Q: The target is a CoA-binding domain-containing protein: MNFKLFLDKKNVIAVVGASDNREKYGNIIYRDLRSSNYKVFPVNPKVEIVEGDKCYYTLSEIPIKVSVVNTVVPPFVTEQIVKECKELGIDKVWMQPGSESEKAIAFCKENGIDVIYENCIMTQRRLLEAEQETKTC

The starting minibinder is: MKLTPEEKAVQKDIDVLEDYFNKNGSPQFDIPGVSDEEKKEIWAKYVKQFRKVLKKYKDKPLFQEFLAKQARRLSKEEIEELLSN

Co-folded model of the target and the binder:
Amino acid sequence: MNFKLFLDKKNVIAVVGASDNREKYGNIIYRDLRSSNYKVFPVNPKVEIVEGDKCYYTLSEIPIKVSVVNTVVPPFVTEQIVKECKELGIDKVWMQPGSESEKAIAFCKENGIDVIYENCIMTQRRLLEAEQETKTC
Amino acid sequence: MKLTPEEKAVQKDIDVLEDYFNKNGSPQFDIPGVSDEEKKEIWAKYVKQFRKVLKKYKDKPLFQEFLAKQARRLSKEEIEELLSN
């Protein structure tokens, strides 16, 4: 899995399942990425505002091209999201642990979508940044 | 996949648990149109059923693989809940 490709600061990330509840993973991940200087958009059809930012109903409503989708939703919802990614030409999907579907992973591989699963985006971001900090010293 | 009758029984009970999880996810995920109180009840039902299956099959290789999957996708607190009485 190529974590550096997904965690490049040039990526525009959509957090699908971003939440206005600060105890949910969707909120924690959104805040983590935003505070780490990523261009990030929250997506949740049940929520209008996340951490003071407009929350989008769908991926297609985001006004700039998304390059990475991070799913923080039940696996059956992830199956729907990857189909949207194909339609929108989004070629990177990061499924959070517990958001994976074997069908969704297979769909990504069959359609040329790079997929990460079984890995937390927050954990891998911190590991990558710690590695880069030691090298600059 | 060539499963023995015993392995098929274990896999059938795992499949029921997985169908439930695939629809609802863990308590840390939002489900559209479902309140936090409803999600608590949904999770409690999953935990109860998981523990029944655990008692039946905890030593079976297929169930041990399923436990490893749970450990990769659930929080420490959620795992402790699944494994406690």

All structures here are computed rather than measured, as is every verdict on whether binding rises, falls or holds.

The first step combines D30M, R73F and N85Q. Binder D30 hydrogen-bonds to target N44, R73 rests on target P97 and G98, and N85 has no steady contact. What happens?

A: The set is expected to reduce affinity sharply, and no reliable binding mode emerges. Losing the D30 hydrogen bond may contribute, but the mutations can't be separated.

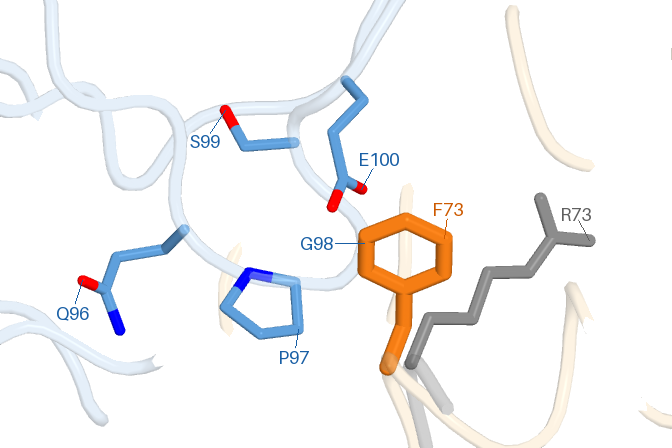
R73F on the parent's pose near target P97 and G98, with the old side chain gray, the new one orange and target residues blue. Here and below, any dashes link polar atoms that lie close in one sampled model; the text goes by what most predictions agree on, which may be fewer bonds.

Q: What about K23M? This helix 1 lysine only grazes target P74 and F76.

A: It is a large predicted loss, and the complex becomes uncertain. The lysine's faint contacts don't explain why.

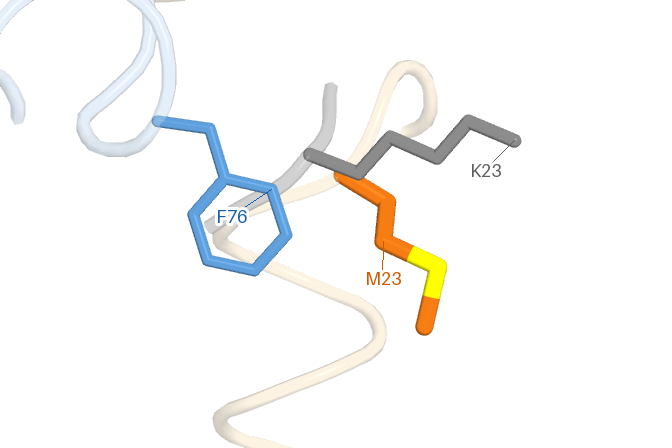
K23M on the parent's pose, beside target F76.

Q: In helix 2, D36 brushes target K24. Does D36E change anything?

A: It scores level with the parent sequence and isn't kept. The longer acid forms a salt bridge with K24, while binder R73 leaves target P97.

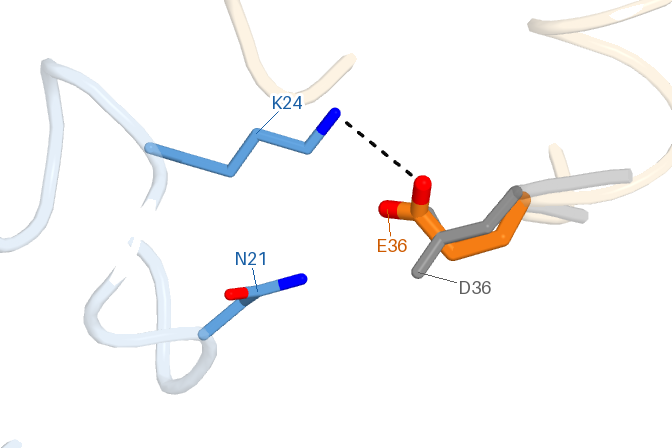
D36E with target N21 and K24.

Q: Next come F21N, D30N and K69E. Binder F21 packs against target P75 and G98, D30 bonds to target N44, and K69 makes no lasting contact.

A: This is a far poorer predicted binder, with no dependable placement. Removing the aromatic ring or the aspartate's charge could each be costly.

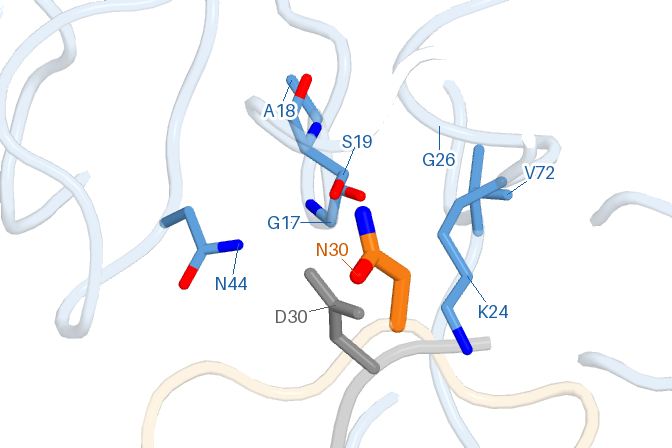
D30N on the parent's pose, near target S19, K24 and N44.

Q: And P27S, in the loop after helix 1? The proline's backbone hydrogen-bonds to target K24.

A: It is expected to enhance affinity, and joins the parent sequence. Serine itself hardly contacts K24, but binder D30 gains a salt bridge to that lysine and D36 gains one to target K46. Binder K39 no longer sits near the like charge of K24, though R73 loses target P97. Freeing the backbone from proline's ring may let the loop settle more favorably.

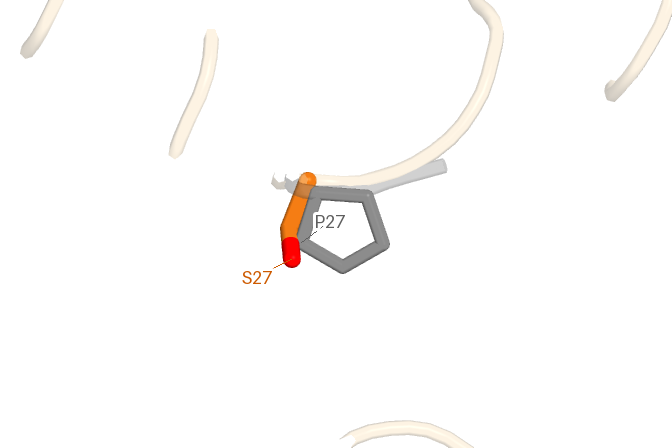
P27S, with no target residue close enough to be drawn.

Q: How do F29I and K39E fare? Loop residue F29 lies on target Y25, V72, V73, G98 and S99, while K39 in helix 2 has no steady partner.

A: Together they are a predicted gain, and both are carried forward. I29 covers target V72, V73, P74 and G98. E39 forms salt bridges with target K24 and K46, although binder D30 and D36 lose theirs to K24. An acid plausibly suits these lysines better than another lysine does, but this step alone can't assign the credit.

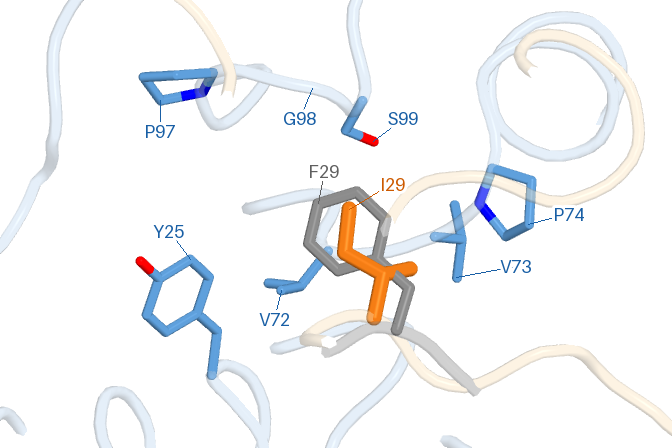
F29I among target Y25, V72, V73, P74 and G98.

Q: Take P32M, S35M and E39W. Binder P32 sits against target V77, S35 skims target K46, and E39 pairs with target K24 and K46.

A: The variant scores far below the parent sequence. M32 reaches target G17, N44, P45 and V73, M35 has no stable contact, and W39 merely leans on K24. K46 loses its salt bridges to binder positions 30 and 39 and its hydrogen bond to the V34 backbone. The added packing apparently can't repay these polar losses.

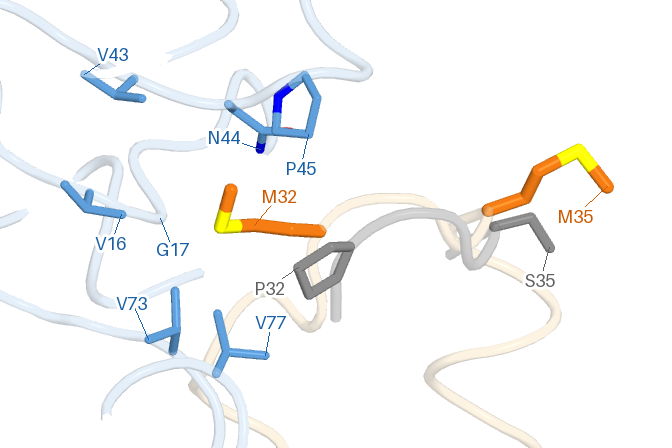
P32M and S35M with target G17, N44, P45, V73 and V77.

Q: What if I29F restores the ring? The isoleucine touches target V72, V73, P74 and G98.

A: Predicted affinity is about unchanged, so isoleucine stays. F29 regains target Y25 and S99, gives up P74 and bonds to K24 through its backbone, while binder D30 recovers its salt bridge to K24. Since either side chain serves, K39E probably supplied the earlier gain.

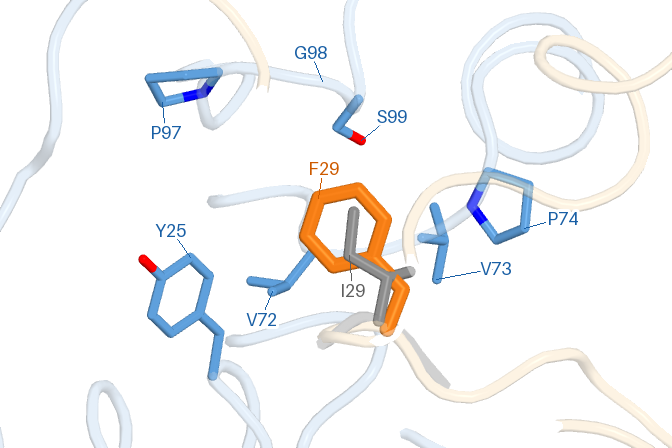
I29F among target Y25, V72, V73, G98 and S99.

Q: Now Q28I with E39W. Binder Q28 packs against target Y25 and shares a backbone hydrogen bond with it, and E39 bridges target K24 and K46.

A: The pair is expected to hurt badly. I28 preserves the contacts with Y25, whereas W39 only packs against K24. The missing salt bridges are the likelier cause, though neither mutation appears alone.

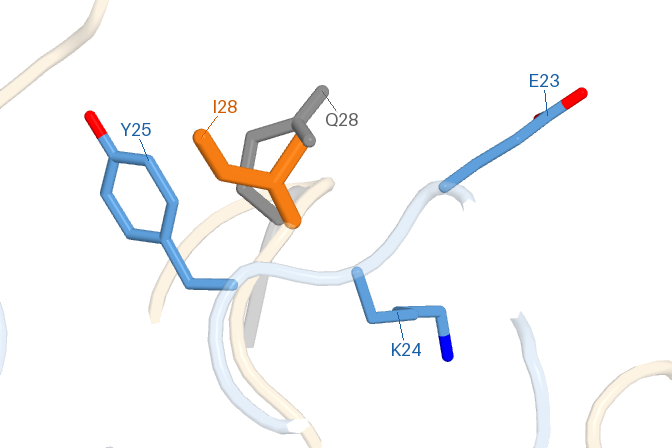
Q28I beside target E23, K24 and Y25.

Q: Consider F21Y, I29F and D36H. Binder F21 lies on target P75 and G98, I29 on target V72, V73, P74 and G98, and D36 now hydrogen-bonds to target N21.

A: This is a better predicted binder and becomes the parent sequence. Y21 keeps its packing and adds a hydrogen bond to the G98 backbone. H36 bonds to target D20 and rests on N21. F29 adds target S99 and a backbone bond to K24. Binder D30 regains its K24 salt bridge, despite nearing the negative D20. I29F was neutral alone, so the gain may come from Y21, H36 or the combination.

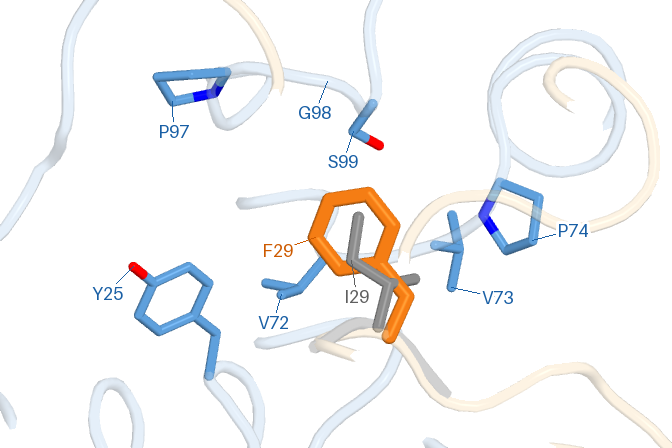
I29F with target V72, V73, P74, G98 and S99.

Q: What follows from Y21H, K23Y and D30L? Binder Y21 engages target P75 and G98, and K23 now packs on target F76. D30 hydrogen-bonds to target S19 and N44 and forms salt bridges with K24 and K46.

A: The predicted loss is large. H21 and Y23 keep their predecessors' contacts, but L30 retains only packing on S19. Binder N22 also loses its packing on target P75 and F76, and the I31 backbone lets go of K46. Leucine can't reproduce the aspartate's polar network, which makes it the leading suspect.

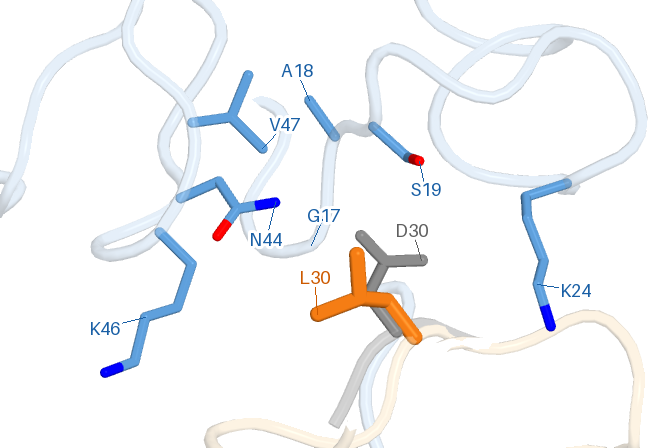
D30L near target S19, K24, N44 and K46.

Q: Binder G25, in the loop, only just meets target P74 and P75. How does G25Y do?

A: It is expected to reduce affinity greatly, leaving no trustworthy pose. There may be no room for a ring, or the loop may need backbone angles that favor glycine.

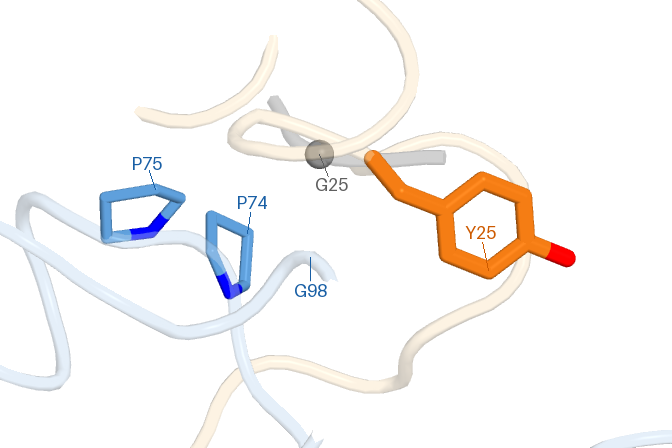
G25Y near target P74, P75 and G98.

Q: And Q28I, I31W and E39W together? Binder Q28 holds target Y25, the I31 backbone bonds to target K46, and E39 pairs with target K24 and K46.

A: They score far below the parent sequence, and the binder finds no convincing position. Q28I with E39W already fared badly, so little can be inferred about I31W.

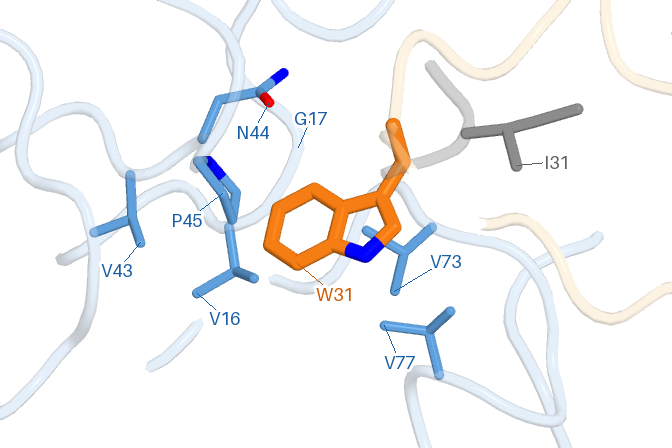
I31W near target G17, N44, P45, V73 and V77.

Q: What of S35G with E39R? Binder S35 lightly touches target K46, and E39 has its salt bridges to target K24 and K46.

A: This is a poorer predicted binder. G35 makes no steady contact, and R39 puts a positive charge near K24. Binder F29 loses its backbone bond to K24 and its packing on target P74, while the S27 backbone picks up K24. Repulsion replacing attraction is a plausible reason.

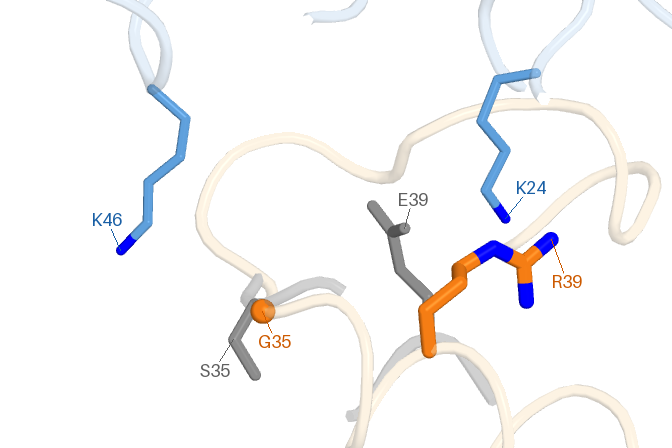
E39R and S35G with target K24 and K46.

Q: Then Q28M and E39V, where binder Q28 lies against target Y25 and E39 pairs with the same lysines?

A: They are expected to hurt considerably. M28 loses Y25 and only grazes target K24, V39 has no lasting contact, and binder D30 loses its salt bridge to K24. Either mutation could be responsible.

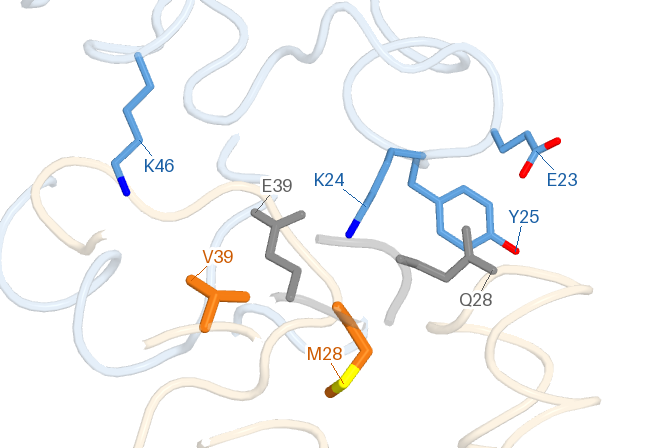
Q28M and E39V with target K24, Y25 and K46.

Q: Binder F29 covers target V72, V73, P74, G98 and S99, and its backbone bonds to target K24. What does F29V do?

A: It scores about even with the parent sequence, which keeps phenylalanine. Valine gives up G98 and S99 but holds the rest, suggesting that the nonpolar patch of V72, V73 and P74 matters more than reach.

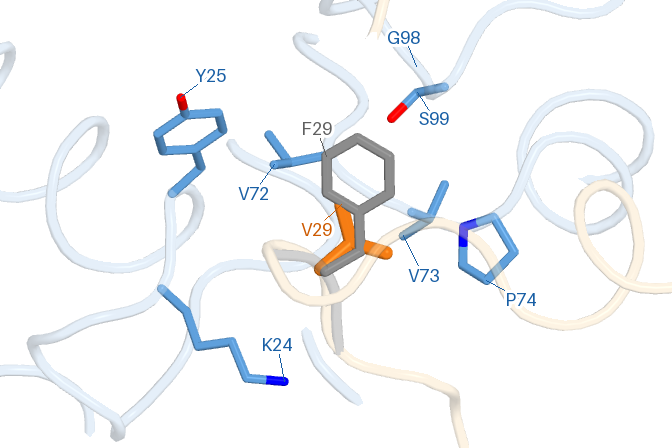
F29V with target K24, V72, V73, P74, G98 and S99.

Q: And F29Y, starting from those same phenylalanine contacts?

A: That is a predicted loss. Tyrosine adds packing on target Y25 and P97 and a hydrogen bond to the P97 backbone, but leaves P74. Since phenylalanine, isoleucine and valine all serve, the hydroxyl may be costly to bury or may shift the ring unfavorably.

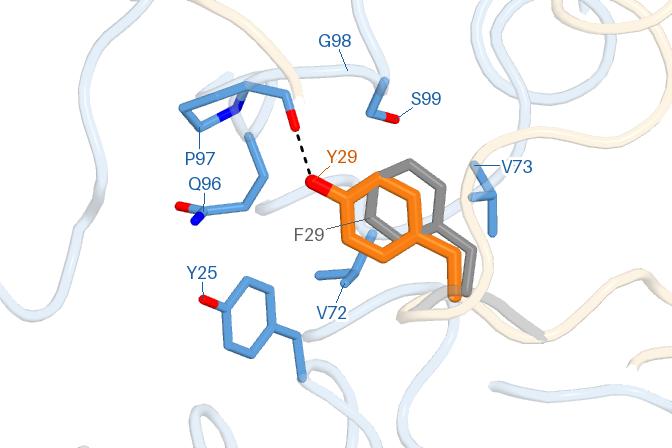
F29Y with target Y25, V72, V73, P97 and G98.

Q: What about F29D, G33R and S75A? Binder F29 covers that nonpolar patch, G33 skims target K46, and S75 just reaches target Y25.

A: The variant is a far poorer predicted binder, with no credible pose. A charge on the nonpolar patch, or an arginine near K46, could account for it.

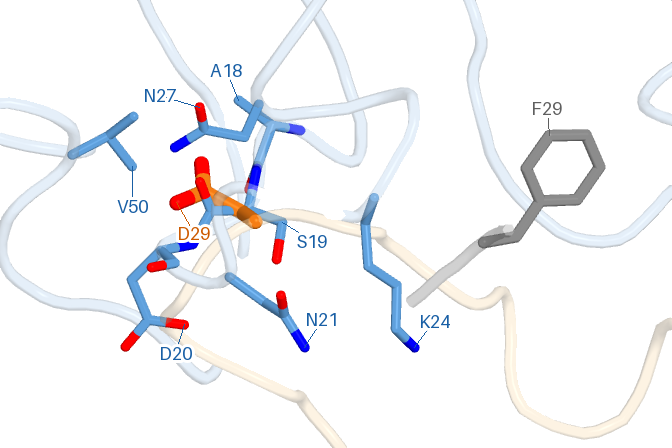
F29D on the parent's pose, near target S19, D20, N21 and K24.

Q: Which design comes out best overall?

A: The one carrying F21Y, P27S, D36H and K39E, which scores far above the start and has a confidently modelled interface: MKLTPEEKAVQKDIDVLEDYYNKNGSSQFDIPGVSHEEEKEIWAKYVKQFRKVLKKYKDKPLFQEFLAKQARRLSKEEIEELLSN

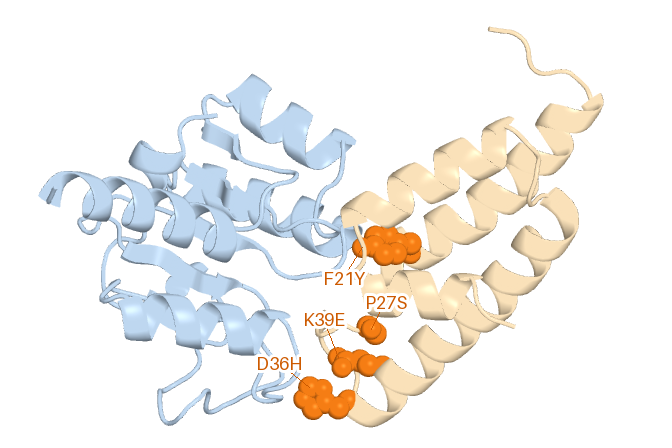
The final complex, with the target pale blue, the binder pale orange and side chains that differ from the start as orange spheres.

Q: So what does this target want from a binder?

A: The predictions favor acids at binder positions 30 and 39, facing target K24 and K46, with D30 also bonding to target S19 and N44. Every variant replacing D30 or E39 fared worse, though always alongside other mutations. Position 29 suits a nonpolar side chain, whether phenylalanine, isoleucine or valine, over target V72, V73 and P74.

In helix 1, the favored design has tyrosine at 21 against target P75 and G98, with N22 and K23 on target F76. Its loop keeps glycine at 25, takes serine at 27, and makes backbone hydrogen bonds to target K24, Y25 and K46. Histidine at 36 meets target D20 and N21.

The predictions argue against bulk at 25, methionine at 23, polar groups at 29, and trading the acids for hydrophobic or positive residues, even when doing so brings new packing.